Our target is an acyl carrier protein from Micromonospora wenchangensis, with this sequence: MRDDDGHLGGHHGARAPSRAADRRGRPMTPAEIAALMREVTEVDEIGVDDDFFHAGGKSWDALSLLVILAERSDVKLSLLDVFHTRTPSRLADLIAHRSVTER

Our binder is a nanobody, numbered sequentially along its chain rather than by an antibody scheme, and it starts as: QVQLVESGGGSVQAGGSLRLSCAASGVTLGSLQVGWFRQAPGKQREFVAAILPTTGSTYYADSVKGRFTITRDNAKNTMYLQMDSLKPEDTAVYYCNAKNPLRSPDRANYWGQGTQVTVSS

Folding the sequences together gives this model.
Amino acid sequence: MRDDDGHLGGHHGARAPSRAADRRGRPMTPAEIAALMREVTEVDEIGVDDDFFHAGGKSWDALSLLVILAERSDVKLSLLDVFHTRTPSRLADLIAHRSVTER
Amino acid sequence: QVQLVESGGGSVQAGGSLRLSCAASGVTLGSLQVGWFRQAPGKQREFVAAILPTTGSTYYADSVKGRFTITRDNAKNTMYLQMDSLKPEDTAVYYCNAKNPLRSPDRANYWGQGTQVTVSS
């Protein structure tokens, strides 16, 4: 556990309401998330088990990633979720779990 | 044709306040990831605050949390940074940034020219 929710949103601009399921039917794959991570960071060598931040990702890149993932998956994520999962594989698992639990 | 113009910088005593503005033209800030960065002499540029386009969520560097507030006025296409309880360590050139979260053929990543903030004891 890396951070508490309170550190990342200082003034509590929004609650963390991760409720939406992927309406396109399939969860995002680790490979798809790795590709997004490469896009937002311009780092060509992020594999599915690489740590986003260790590979060169910055906090503002993680913010960009959140915007994209919210549009693709209908699952709301927070910066804390990226800090906790670190890798494309673990983030894909988190998204899949949140998609299923929306029942 | 895209311009980001910062204003509101200046000199202030420790404990004082300043409000920075970033007025945009040629681009709509409400659709972009927008934020403030700062660079002190001899140091690397560091992140200060951001607002996300989709959620409107705000994020702050730990060093300014509770003292600085970022806002955006979409009708005026202007972003603000309210800076309260200023400390000498806040002395820096402050830059606004507006960025498209996705890589695209015309990759949108715009920076202002910077505005100096000086905080003295």

The site is mostly helical. The target offers hydrophobic side chains at W60, L63, V67, I68 and L79, a small hydroxyl at S64, and acids at E39, E42, D61 and E71. Every structure and outcome here is computed, and none is measured. We build each variant on the best design so far, which we call the reference, and compare the two.

We begin with Y59R and L102F. The binder's Y59, in CDR2, rests against target L63 and L79, while L102, in CDR3, meets target I68. This variant is predicted to lose affinity. The model cannot place it reliably, so we have no new contacts to read. A charged arginine may suit two leucines poorly, though the bulkier phenylalanine could also be responsible.

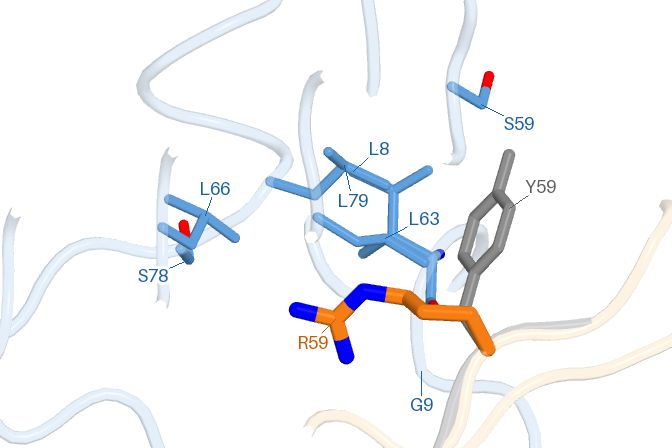
Y59R laid onto the reference pose near target L63, L66 and L79, with the old side chain gray, the new one orange and target residues blue. In every panel, a dashed line is a polar contact in that particular model; the text counts only contacts that most of the models share.

Next come T54F and Y59V, both in CDR2. T54 only grazes target E71, and Y59 lies on the two leucines. Under this variant, the predicted interaction is disfavoured, and its position on the target is uncertain. Valine is hydrophobic but may be too short to replace the ring, and phenylalanine is no obvious partner for a glutamate.

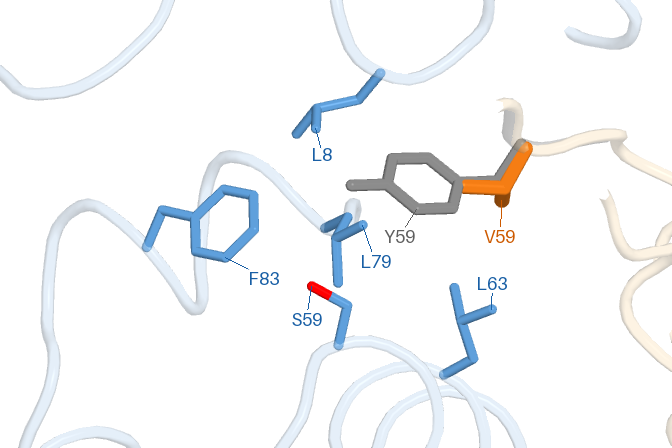
Y59V laid onto the reference pose, with target L63, L79 and F83.

Now take L52F with Y59S. The binder's L52, also in CDR2, sits against target L63 and V67, so it shares L63 with Y59. In our computational screen, this pair is predicted to weaken binding. Again no dependable pose emerges. Serine probably gives up hydrophobic contact, while phenylalanine may crowd the helix.

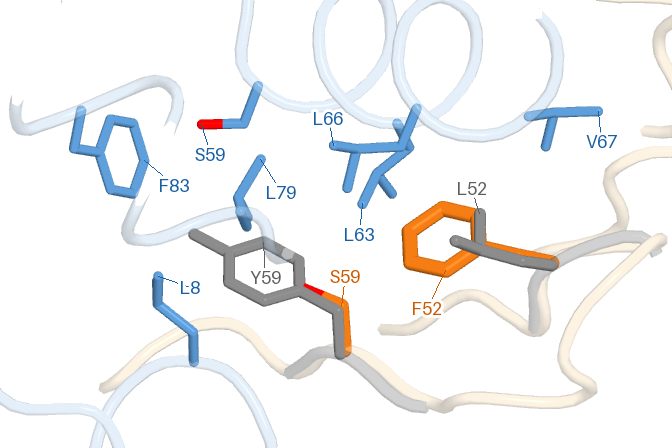
Y59S and L52F laid onto the reference pose, with target L63, V67 and L79.

Moving to CDR3, we have P101I and R107T. P101 lies against target S64 and V67, and R107 forms a salt bridge with target E42. The likely effect is that binding gets weaker. The placement is unreliable, so we can only speculate: threonine cannot make that salt bridge, and replacing proline changes the loop's flexibility.

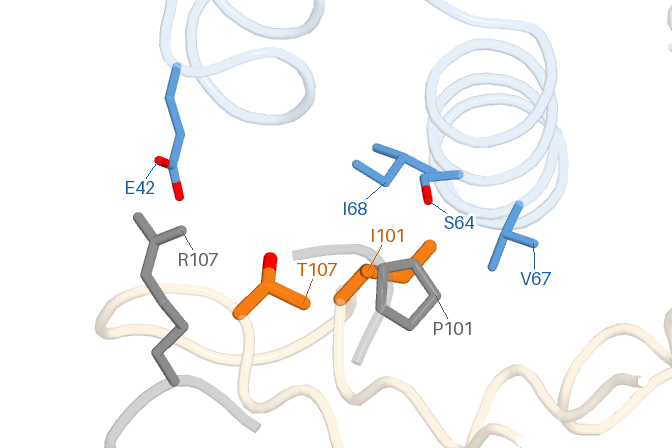
P101I and R107T, with target E42, S64, V67 and I68.

Then we combine Q33Y with R107I. Q33, in CDR1, hydrogen bonds to the backbone of target W60 and S64 and to the S64 side chain, and also contacts L63. R107 still pairs with target E42. With these edits, the modelled complex seems more loosely bound, and has no trustworthy pose. A rigid tyrosine would struggle to reproduce the amide's hydrogen bonds, but the lost charge at 107 may contribute. Our reference remains the starting design.

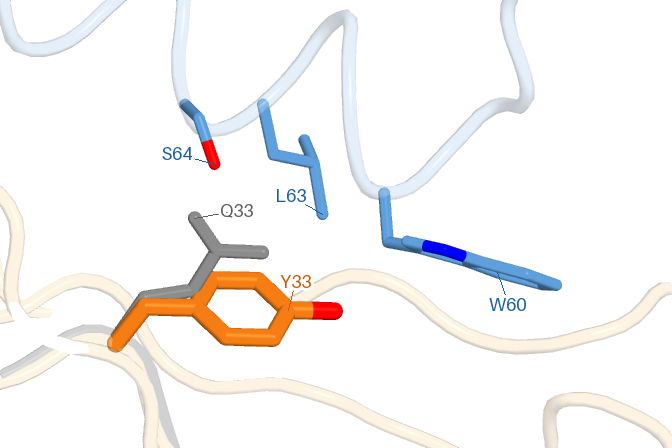
Q33Y laid onto the reference pose, with target W60, L63 and S64.

Consider P105G and N109D, at two CDR3 positions with no steady hold on the target. This variant is predicted to gain affinity. G105 stays clear and D109 just brushes target W60, but elsewhere the binder's Q33 and A50 now pack against that tryptophan, and N97 hydrogen bonds to it. Perhaps the altered loop lets the binder settle around the indole ring. Both edits enter the reference.

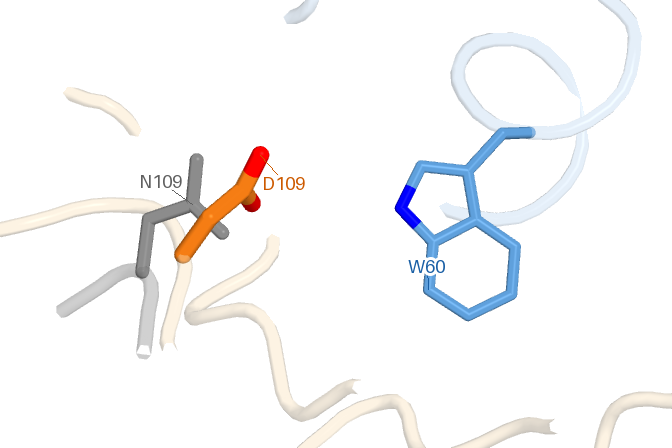
N109D beside target W60.

To that we add G56D and K99R. G56, in CDR2, has no regular partner. K99, in CDR3, lies against target W60, forms a salt bridge with D61 and hydrogen bonds to S64. Under this variant, the interaction is expected to be favoured. R99 keeps the same partners and D56 finds none, so the contacts don't explain the gain. Arginine's flat, charged tip may simply fit better between a ring and an acid. We carry both forward.

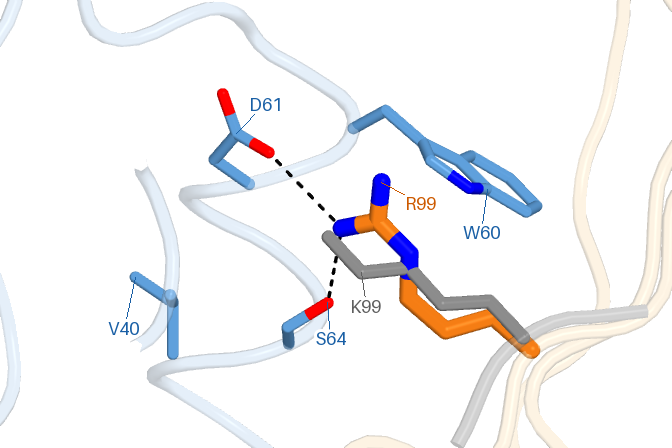
K99R, with target V40, W60, D61 and S64.

What about Y59H with R107A? Y59 still spans target L63 and L79. R107 pairs with target E42 and now also hydrogen bonds to the V40 backbone. Our screen predicts that these edits weaken binding. H59 keeps L63 but no longer reaches L79, and A107 has no lasting contact. Either loss could account for the result.

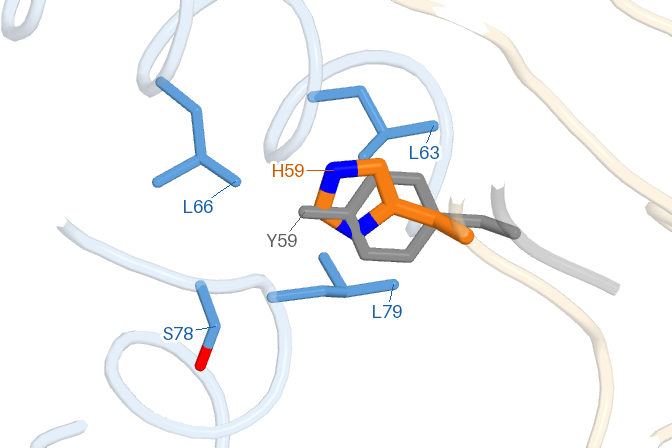
Y59H, with target L63, L66, S78 and L79.

Here is L52F again, paired with R107T. In the current reference, L52 touches target V67, and R107 holds target V40 and E42. The likely effect is that binding gets much weaker, with no reliable placement. Both edits have appeared in losing variants before, but neither alone, so crowding at 52 and lost polar contacts at 107 remain equally plausible.

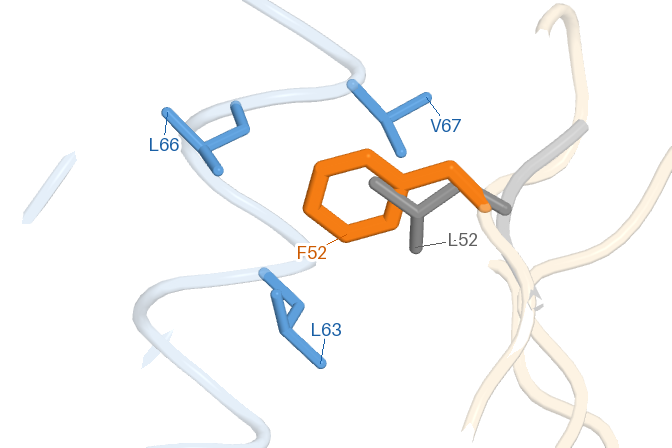
L52F laid onto the reference pose, with target L63, L66 and V67.

We turn to G35T and Y59I. G35, in CDR1, sits at the very edge of contact with target W60, and Y59 covers target L63 and L79. With this pair, the modelled complex seems far more loosely bound, and the pose is uncertain. Threonine may take up room the tryptophan needs, while branched isoleucine may not cover the leucines as a ring does.

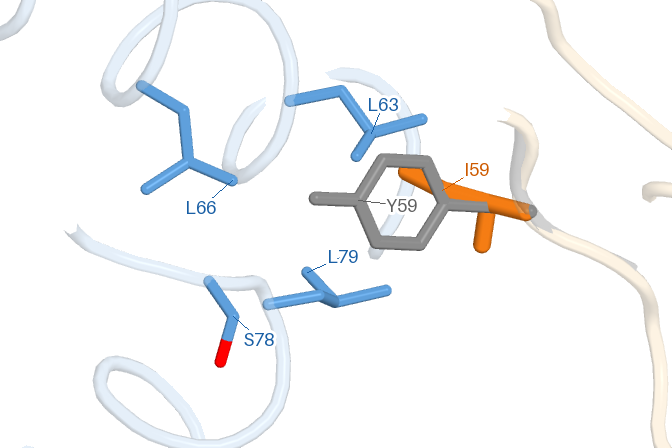
Y59I laid onto the reference pose, with target L63, L66, S78 and L79.

Now we pair P101I with D106R, both in CDR3. P101 rests on target S64 and V67, and D106 has no consistent partner. This variant is predicted to gain affinity. I101 keeps proline's contacts and extends to target I68, while R106 forms a salt bridge with target E39. The backbones of the binder's R103 and G105 also gain hydrogen bonds, to target R72 and V40 respectively.

More hydrophobic coverage and a better charge match could both help. Evidently isoleucine can work at 101, which casts suspicion on its earlier companion, R107T, although the reference has changed since then. We keep both new edits.

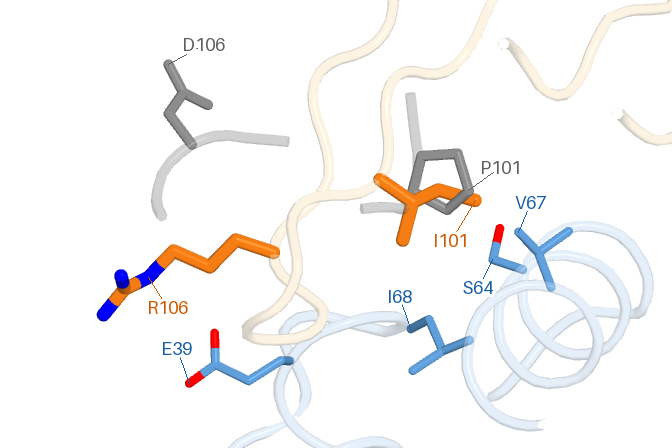
P101I and D106R, with target E39, S64, V67 and I68.

The next variant carries V34I in CDR1 and N100L in CDR3. V34 has only glancing contact with target W60, and N100 does not steadily touch the target. The computed interaction is favoured. Neither new side chain adds a contact, but the binder's D109 now hydrogen bonds to W60. The effect may be indirect, with larger hydrophobic residues supporting the loops from within. This becomes our reference.

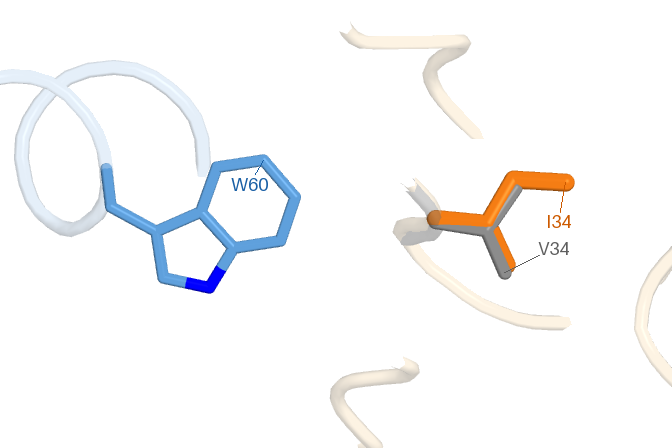
V34I near target W60, with the old binder laid onto the new pose.

Now try R106G and R107V. By this point R106 only skims target E39, while R107 bonds to the target's V40 backbone and forms salt bridges with E42 and D61. In our screen, the pair is predicted to leave binding about unchanged. G106 remains marginal, and V107 trades the polar contacts for packing against V40.

So these salt bridges appear dispensable here, and we should be wary of blaming earlier losses on the charge at 107 alone. Valine's packing or glycine's flexibility may compensate. The reference stays as it is.

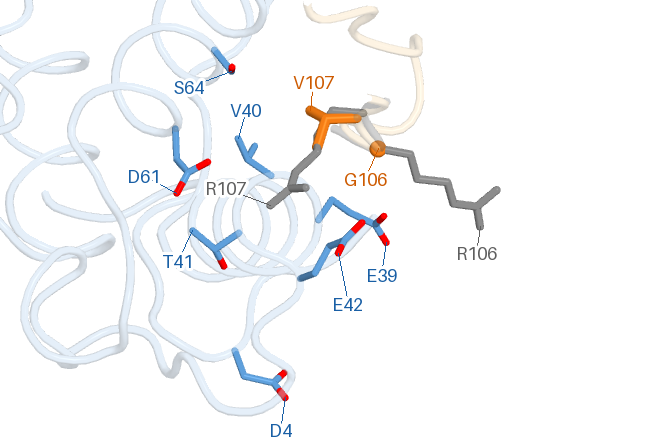
R107V and R106G, with target E39, V40, E42 and D61.

We go on to A50Y and R103S. A50, in CDR2, sits against target W60. R103, in CDR3, forms a salt bridge with target E71 and a backbone hydrogen bond to R72. The likely effect is that binding gets much weaker. Y50 touches both W60 and L63, but the binder shifts: F47 leaves target L63, N97 leaves W60, and R107 loses D61. S103 keeps the backbone bond without the salt bridge. Tyrosine may wedge the surfaces apart, though losing E71 could matter too.

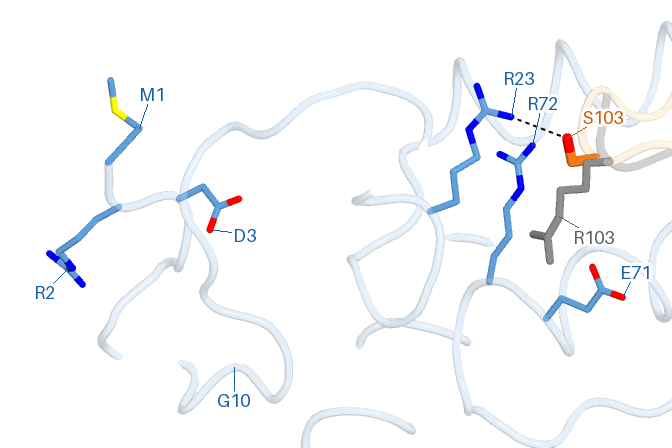
R103S, with target E71 and R72.

Take L100Q and D109Q. L100 makes no steady contact, and D109 hydrogen bonds to target W60. With these edits, the modelled complex seems far more loosely bound. Q100 stays clear, Q109 loses the hydrogen bond, and the pose moves. The binder's Y59 picks up target L66 and R99 reaches the V40 backbone, but the bonds from R99 to S64, R103 to R72 and G105 to V40 disappear. Both edits may disturb the shape of CDR3, and the longer amide may be badly placed for the indole NH.

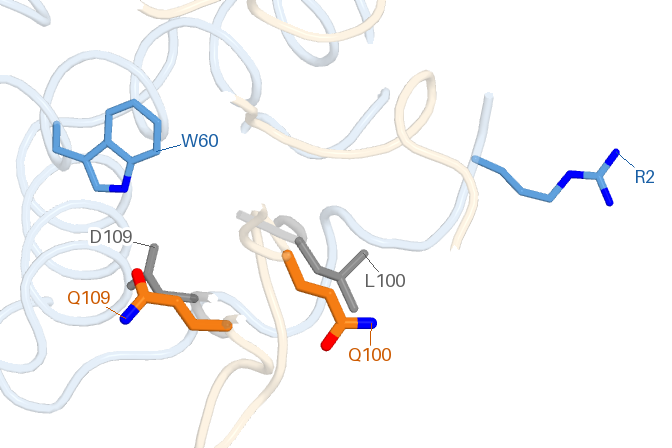
D109Q and L100Q, with target R2 and W60.

Then come S31V and L102Q. S31, in CDR1, has no regular partner, and L102 now only brushes target I68. This variant is predicted to roughly keep its affinity. V31 stays clear and Q102 remains peripheral, which probably explains the tolerance. The binder's R107 loses its salt bridge to target D61 at little apparent cost. We adopt neither edit.

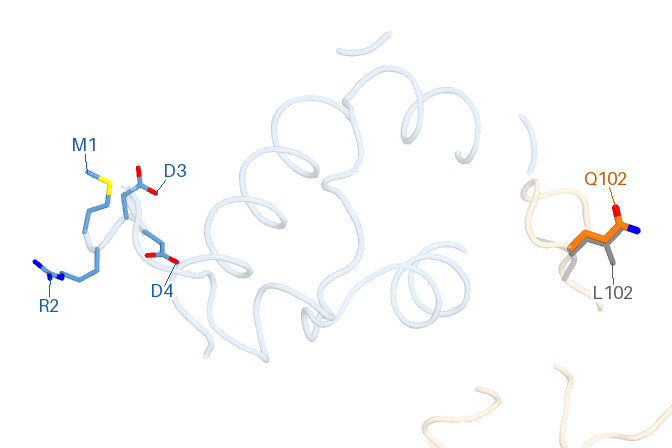
L102Q, with target M1, R2, D3 and D4.

We also have S31W with L52K. S31 stands away from the target, while L52 lies against target L63 and V67. Under this variant, the predicted interaction is strongly disfavoured. W31 merely grazes target R2, K52 keeps V67 but loses L63, and the binder's D109 no longer bonds to W60. A charge on this hydrophobic patch is a plausible cause, though we cannot exclude the bulky tryptophan.

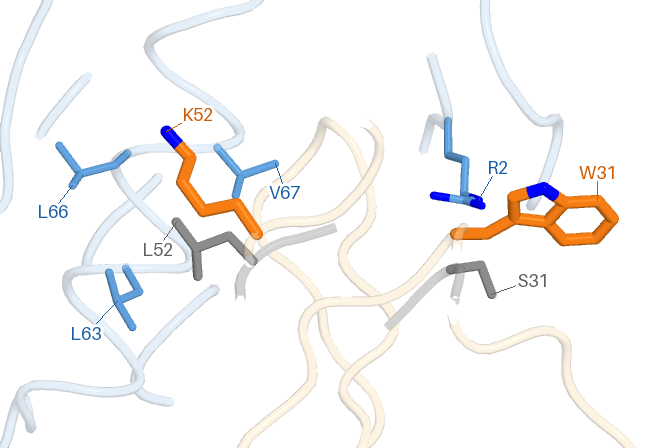
L52K and S31W, with target R2, L63, L66 and V67.

Our best design therefore carries V34I, G56D, K99R, N100L, P101I, P105G, D106R and N109D. It has a confidently modelled interface and is predicted to bind far better than the start. Its sequence is: QVQLVESGGGSVQAGGSLRLSCAASGVTLGSLQIGWFRQAPGKQREFVAAILPTTDSTYYADSVKGRFTITRDNAKNTMYLQMDSLKPEDTAVYYCNARLILRSGRRADYWGQGTQVTVSS

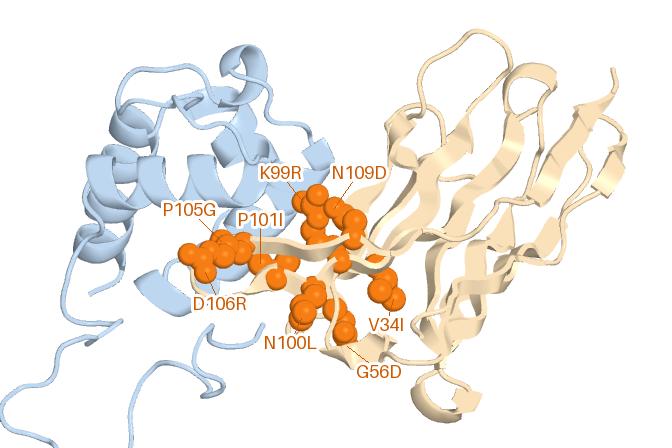
The final complex, with the target pale blue, the binder pale orange and the side chains that differ from the start as orange spheres.

So what does this target want? The predictions favour enclosing its W60 with the binder's aromatic F37 and F47, a small A50, and N97, with aspartate at 109 to accept a hydrogen bond. They favour glutamine at 33 to bond to the target's helix, and arginine at 99 to link target W60, D61 and S64.

Over the target's L63, V67, I68 and L79, they favour hydrophobic coverage from the binder's L52, P53, Y59 and I101. Every variant replacing Y59 or L52 fares worse. In CDR3, they favour R103 facing target E71, glycine at 105 for backbone contact with V40, and a hydrophobic residue at 100, probably as support. Arginine at 107 suits the target's acids but appears replaceable in at least one setting, and positions 31, 102 and 106 allow some variation.

The predictions argue against added bulk at binder positions 33, 35, 50 and 52, against charge on the hydrophobic patch, and against shortening the side chain at 59. Because every edit comes paired with another, each of these preferences remains an inference.